# Side-chain chemistry at a nanobody interface with the toxin RelE

A site where a strand edge runs beside helices poses a mixed chemical problem: backbone groups, hydrocarbon side chains and charges lie close together, and each gives up water at a different cost. The addiction module toxin RelE presents such a site to the nanobody (VHH) examined here. All structures are modelled and all effects come from comparing computed interfaces; nothing is measured.

Target sequence: MFKIKFKESVAKDLKKISKVEISKILTKIETDLPTKAEILPNLKGEFLGLKKYRIGDYRVIFCLLDETTILITRIGHRGSVYKVK

Starting nanobody: QVQLQESGGGLVQAGGSLRLSCAASGRTFRLSAMGWFRQAPGKEREFVATIDWTGGSTYYTDSVKGRFTISRDNAKNTVYLQMNSLKPDDTAVYYCAAGGPGFEPERNELFYRYWGQGTQVTVSS

Modelled complex:
């Protein structure tokens, strides 16, 4: 079973999202993402080494720290999640 | 549905001790990180302590380190907060919270899915 860790900056990301959408996103991270994390393709370019997981109009940016740990690095709307703050 | 119920709050003099308990229902709590948060009147709710599902990792806000101890008994589905050397600034409603299965302990309340109703702790000078 994967451990799920959130980077400190994700708290700020979630503050921009409604509580209803946060609940949906966290449910997918706990129930679905662990089944897909290893097979999802790596991102390229400036996001090399990271993966994305799609939930509707939202994206979860993550990586595998090891074979048992998922680190969530960003959560946001598809139109803004790739932008440097 | 998951339910959390706190108990053990009350009135205590400064320097005294209280032990809070949080009874949890459901199988997901055996795999969940658990936390305590508190809210003083007119202030935002703040993180107090968190513990992983095994009890092996604990984290505290700076103002309670050395005075408060979080622990858990997974056979009883119960989380505890032992509060020693209480100060008037510790006066607040204390809430028990649970994360989703697999979640590591987190300090930010946004990562906790389930919440109790709270228990009042009042520390008089």
């Amino acid at each position: 079973m994967f451990k799920i860790k959130f980077k400190e900056s994700v708290a700020k990301d979630l503050k921009k999202i409604s509580k209803v959408e946060i609940s949906k996103i966290l449910t997918k991270i706990e129930t679905d993402l662990p089944t897909k994390a290893e097979i999802l393709p790596n991102l390229k370019g400036e996001f090399l080494g990271l993966k994305k997981y799609r939930i509707g109009d939202y994206r979860v940016i993550f990586c595998l720290l090891d074979e048992t740990t998922i680190l969530i690095t960003r959560i946001g709307h598809r139109g803004s999640v790739y932008k440097v703050k | 549905q998951v339910q959390l119920q706190e108990s053990g709050g009350g009135l205590v003099q400064a320097g005294g001790s209280l032990r809070l308990s949080c009874a949890a229902s459901g199988r997901t709590f055996r795999l969940s990180a658990m936390g305590w948060f508190r809210q003083a009147p007119g202030k935002e709710r703040e993180f107090v302590a968190t513990i992983d599902w095994t009890g092996g990792s604990t984290y505290y806000t700076d103002s309670v380190k050395g005075r408060f101890t979080i622990s858990r008994d997974n056979a009883k589905n119960t989380v505890y907060l032992q509060m020693n050397s209480l100060k008037p600034d510790d006066t607040a409603v204390y809430y028990c919270a649970a994360g989703g299965p697999g979640f590591e302990p987190e300090r930010n309340e946004l990562f906790y899915r389930y919440w109790g109703q709270g228990t009042q702790v009042t520390v008089s000078s």

Numbering is sequential along each chain and follows no antibody scheme. The nanobody meets RelE mainly through CDR3, its third binding loop, where all swaps lie unless otherwise noted. Each variant is made from and compared with the parent sequence, meaning the best design so far.

## G102D and F103L

Set against the parent sequence, the G102D/F103L variant shows inferior predicted binding. In the parent, G102 forms a backbone hydrogen bond with target I4, while F103 rests among target I4, F6, L26, I29 and E30. The variant cannot be placed reliably. Aspartate may crowd the strand, or leucine may fill the ring's space poorly, but the effects cannot be separated. Neither swap is kept.

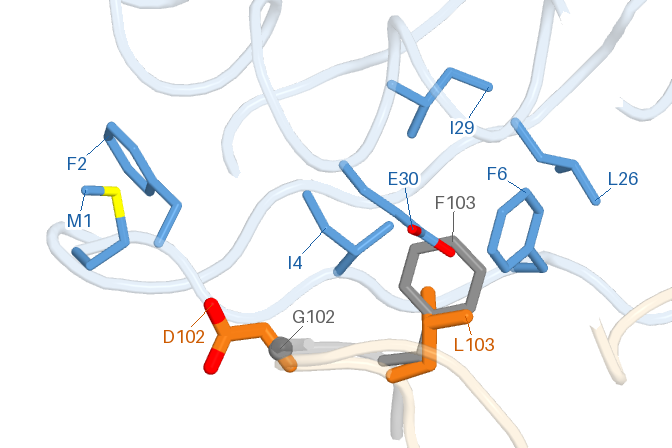
G102D and F103L near target I4, F6, L26, I29 and E30, with old side chains gray, new ones orange and target residues blue. Throughout, dashed lines are the polar contacts of just the one model drawn; the description keeps to bonds found in a majority of the models.

## F103P and R113A

With F103P and R113A, affinity is predicted to decrease. Proline removes the aromatic ring and constrains the backbone. Alanine removes an arginine that lies against target L26, hydrogen-bonds to T27 and forms a salt bridge with E30. Either loss could explain why no dependable complex emerges, and the parent stands.

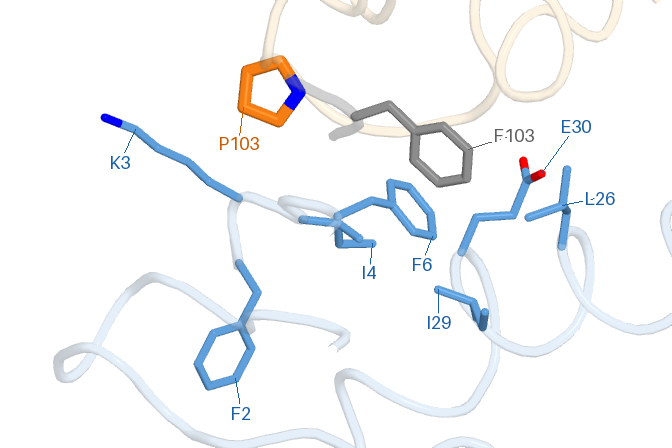
F103P, overlaid on the earlier pose, near target I4, F6, L26, I29 and E30.

## G100E and N108F

On evaluation, G100E with N108F hurts modelled binding. The parent's G100 only grazes target E30, and its N108 contacts target A11. Glutamate could repel E30, and phenylalanine could be too bulky beside A11, although the variant's position is too uncertain to confirm either idea. Both are dropped.

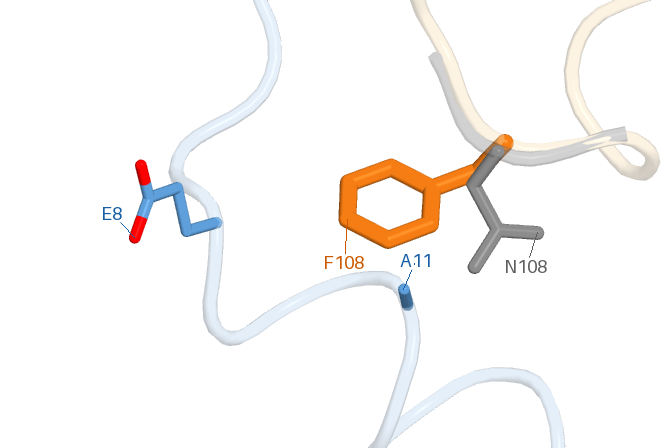
N108F, superimposed on the earlier pose, beside target E8 and A11.

## G102P

Following G102P, RelE is expected to be bound worse than by the parent sequence. The glycine pairs backbone to backbone with target I4, whereas the variant has no convincing placement. Proline lacks an amide hydrogen and, like the earlier aspartate, has less conformational freedom than glycine, which this pairing may require. Glycine stays.

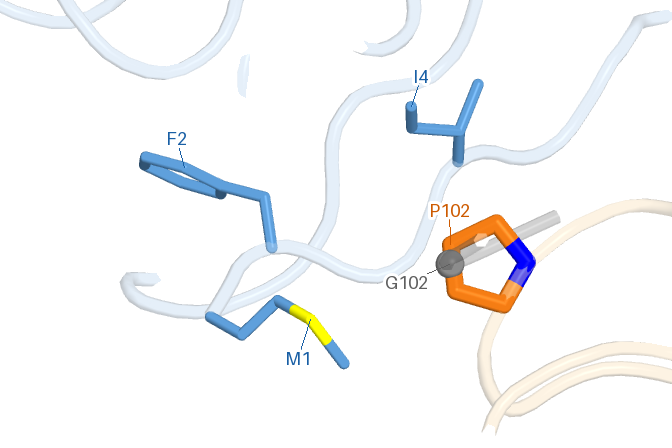
G102P, laid onto the earlier pose, near target M1, F2 and I4.

## G100N and F111L

Compared with the parent sequence, the G100N/F111L variant is inferior in computed binding. G100 makes little contact with target E30, but F111 covers a hydrophobic patch formed by target F6, V10, A11 and L14. Leucine may cover it less completely than a flat ring does. With no trustworthy pose and a second swap present, this remains an inference, and neither swap is retained.

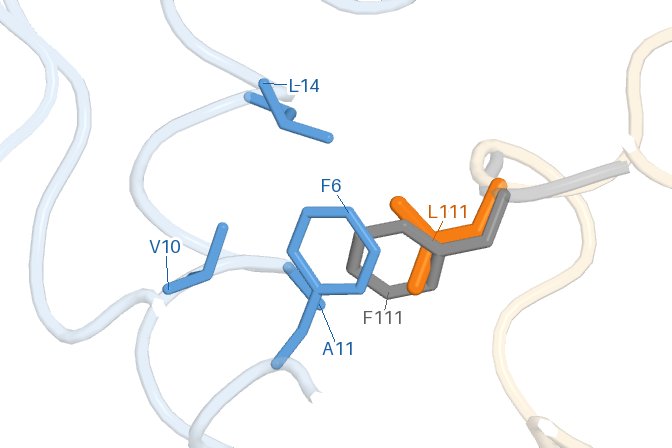
F111L, overlaid on the earlier pose, with target F6, V10, A11 and L14.

## G100P and P101A

With G100P and P101A, predicted affinity increases. The proline effectively moves one place earlier: P100 now rests against target E30, while A101 preserves the old contact with E30 and adds a backbone hydrogen bond to it. Alanine has the amide hydrogen that proline lacks, a suitable donor for a carboxylate, and P100 may steady the loop. These gains apparently outweigh binder R113 losing its contact with target L26 and its salt bridge with E30. The pair enters the parent sequence.

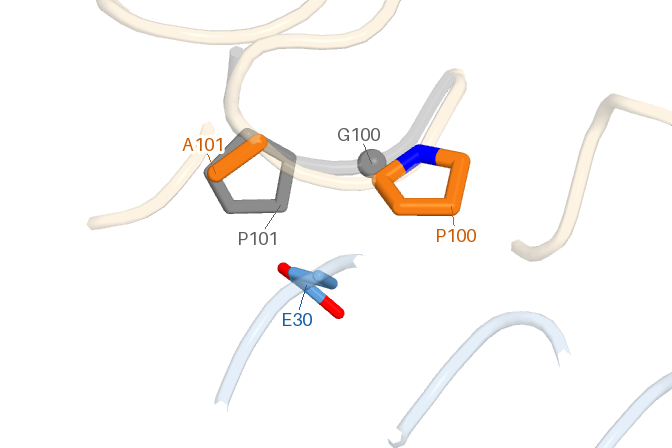
G100P and P101A beside target E30.

## R113K

When assessed, R113K helps modelled binding. The arginine at this stage retains only its hydrogen bond to target T27. Lysine keeps that bond and restores the salt bridge with target E30, perhaps because its compact charged tip fits the revised loop better. Binder L110 also gains contact with target K15. The swap is carried forward.

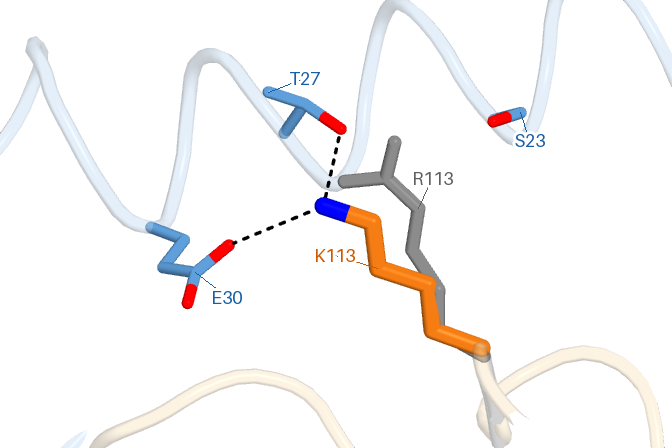
R113K with target S23, T27 and E30.

## L110D

After L110D, the target is predicted to be bound far worse than by the parent sequence. Leucine lies against target L14, K15 and I22, and without it no credible complex is found. Aspartate probably pays heavily for shedding water beside hydrocarbon, a cost that the nearby lysine does not appear to offset. Leucine is retained.

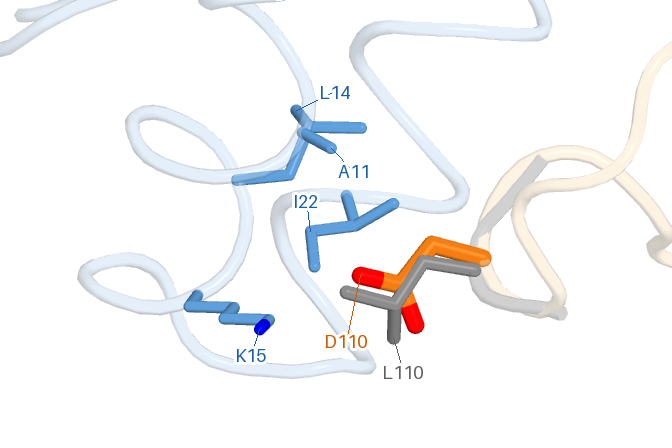
L110D, placed on the earlier pose, among target A11, L14, K15 and I22.

## F103Y

Set beside the parent sequence, the F103Y variant is far inferior in predicted binding. Tyrosine adds only a hydroxyl to the ring nestled among target I4, F6, L26, I29 and E30, yet the binding arrangement becomes uncertain. This largely nonpolar pocket may offer the hydroxyl neither room nor a well-placed partner. The parent is unchanged.

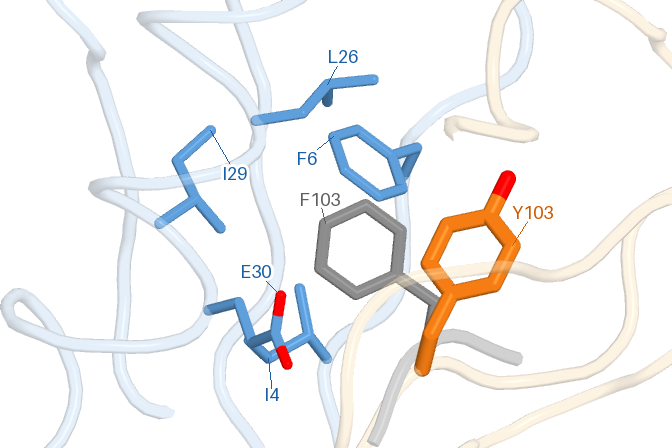
F103Y among target I4, F6, L26, I29 and E30.

## E106L

With E106L, affinity is expected to fall sharply. The glutamate lies against target F6, and the leucine variant has no reliable pose. That contact does not explain the result, since leucine would ordinarily suit an aromatic neighbour. The carboxylate may help maintain the loop's shape or solvation, and E106 stays.

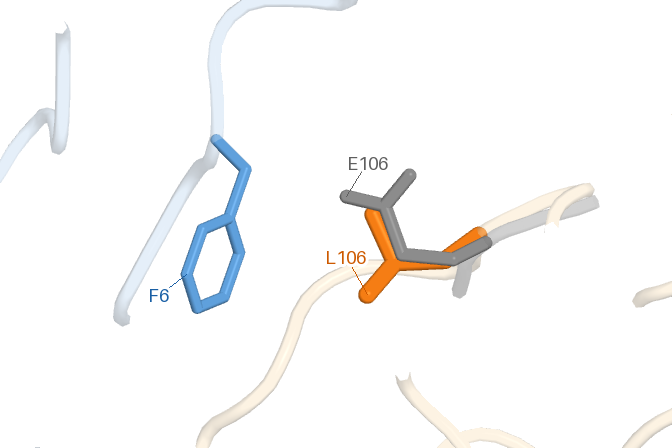
E106L next to target F6.

## P100N and F111H

Evaluated together, P100N and F111H greatly hurt computed binding. The parent's P100 contacts target E30 and its F111 covers target F6, V10, A11 and L14, but the variant cannot be positioned with confidence. Asparagine may loosen the loop, and histidine brings polar nitrogens to a nonpolar patch. Neither can be blamed alone, and both are discarded.

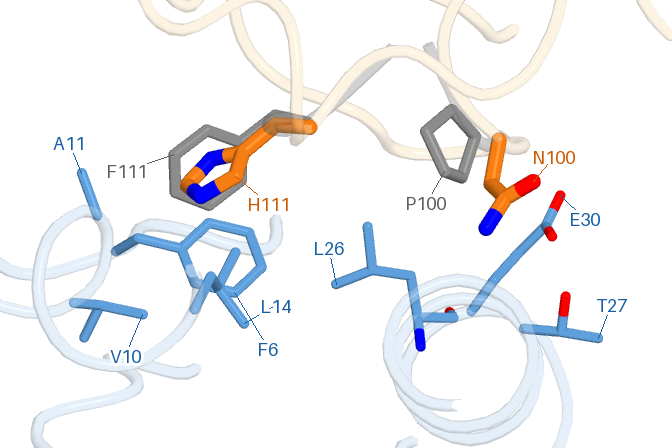
P100N and F111H, overlaid on the earlier pose, near target F6, V10, A11, L14 and E30.

## W53S and N108S

Following W53S and N108S, RelE is predicted to be bound better than by the parent sequence. In CDR2, W53 touches target M1, whereas S53 has no persistent partner. In CDR3, S108 only brushes target A11, where asparagine made fuller contact. Reduced contact does not itself explain the gain, though smaller side chains might ease crowding. Both swaps are adopted, their separate contributions unknown.

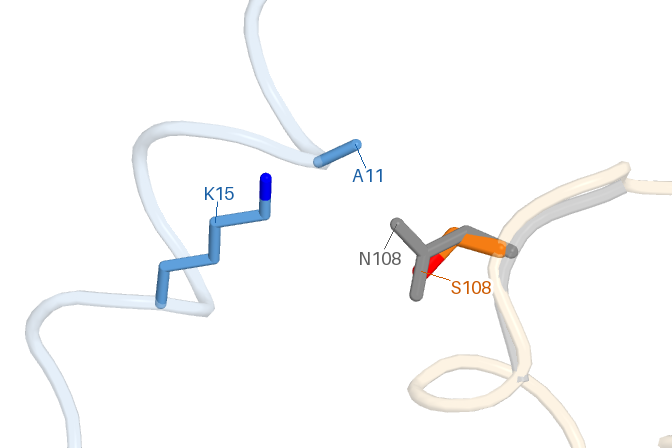
N108S near target A11 and K15.

## G99L

Against the parent sequence, the G99L variant shows superior modelled binding. Neither glycine nor leucine contacts RelE consistently, so the interface offers no direct explanation. Leucine might support CDR3 from within or restrict its motion. It joins the parent sequence.

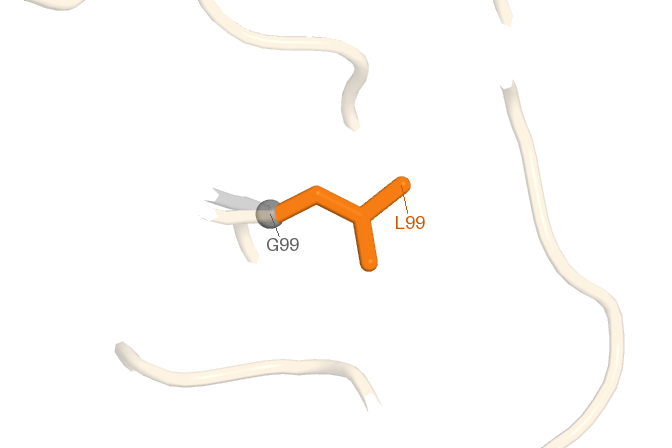
G99L, with no target residue near enough to be drawn.

## A101L

With A101L, predicted affinity stays about the same. Both residues touch target E30 and hydrogen-bond to it through the backbone. Because that bond needs no particular side chain, the extra carbons seem to add little. Alanine remains.

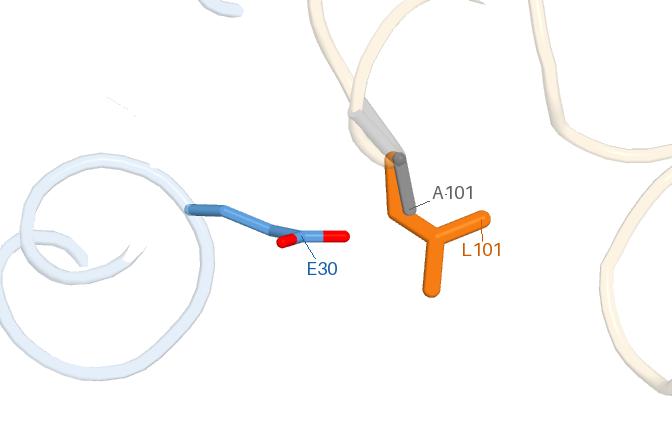
A101L beside target E30.

## F103V

Assessed alone, F103V hurts predicted binding. Valine still contacts target I4 and F6 on the strand, but loses the ring's contacts with L26, I29 and E30 on the helix. It appears too short to span the pocket. Binder K113 gains packing against target T27, and binder Y114 gains a hydrogen bond to target E30, without making up the difference. Phenylalanine is kept.

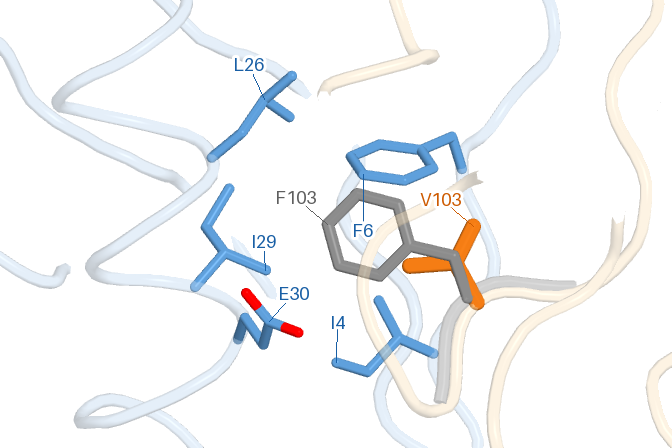
F103V with target I4, F6, L26, I29 and E30.

## M34V and R107F

After M34V and R107F, the target is expected to be bound about as well as by the parent sequence. Neither position 34 in CDR1 nor position 107 in CDR3 has a lasting contact with RelE, before or after, which is consistent with a neutral result. The swaps are not carried forward.

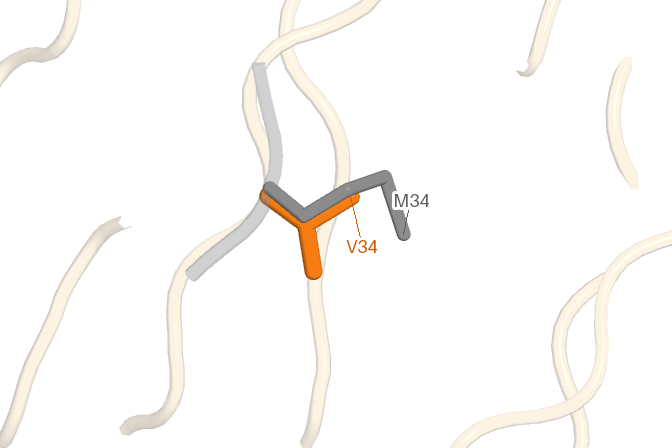
M34V, with no target residue within drawing distance.

## The final design

The best design carries W53S, G99L, G100P, P101A, N108S and R113K. It is predicted to bind far better than the starting nanobody, and its interface is modelled with confidence.

Final sequence: QVQLQESGGGLVQAGGSLRLSCAASGRTFRLSAMGWFRQAPGKEREFVATIDSTGGSTYYTDSVKGRFTISRDNAKNTVYLQMNSLKPDDTAVYYCAALPAGFEPERSELFYKYWGQGTQVTVSS

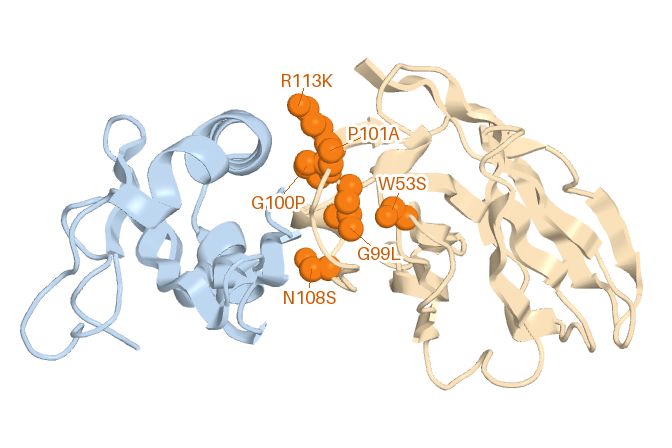
The final complex, with RelE pale blue, the nanobody pale orange and side chains that differ from the start as orange spheres.

## What RelE asks of a binder

The predictions favor a hydrophobic centre on CDR3. Binder F103 spans the target's strand and helix, F111 covers target F6, V10, A11 and L14, and L110 lies against target L14 and K15. Shortening F103, adding a hydroxyl to it or placing an acid at 110 is disfavored. Phenylalanine also seems preferable at 111, although that evidence comes only from paired swaps.

Around this centre, the favored design pairs the backbones of G102 and E104 with target I4. It meets target E30 with proline at 100, a backbone hydrogen bond from 101, where alanine and leucine both serve, and lysine at 113, which also reaches target T27. Leucine at 99 and the paired serines at 53 and 108 are favored for reasons the contacts leave open. The predictions also advise against proline at 102 and against exchanging the glutamate at 106 for leucine, even beside an aromatic target residue.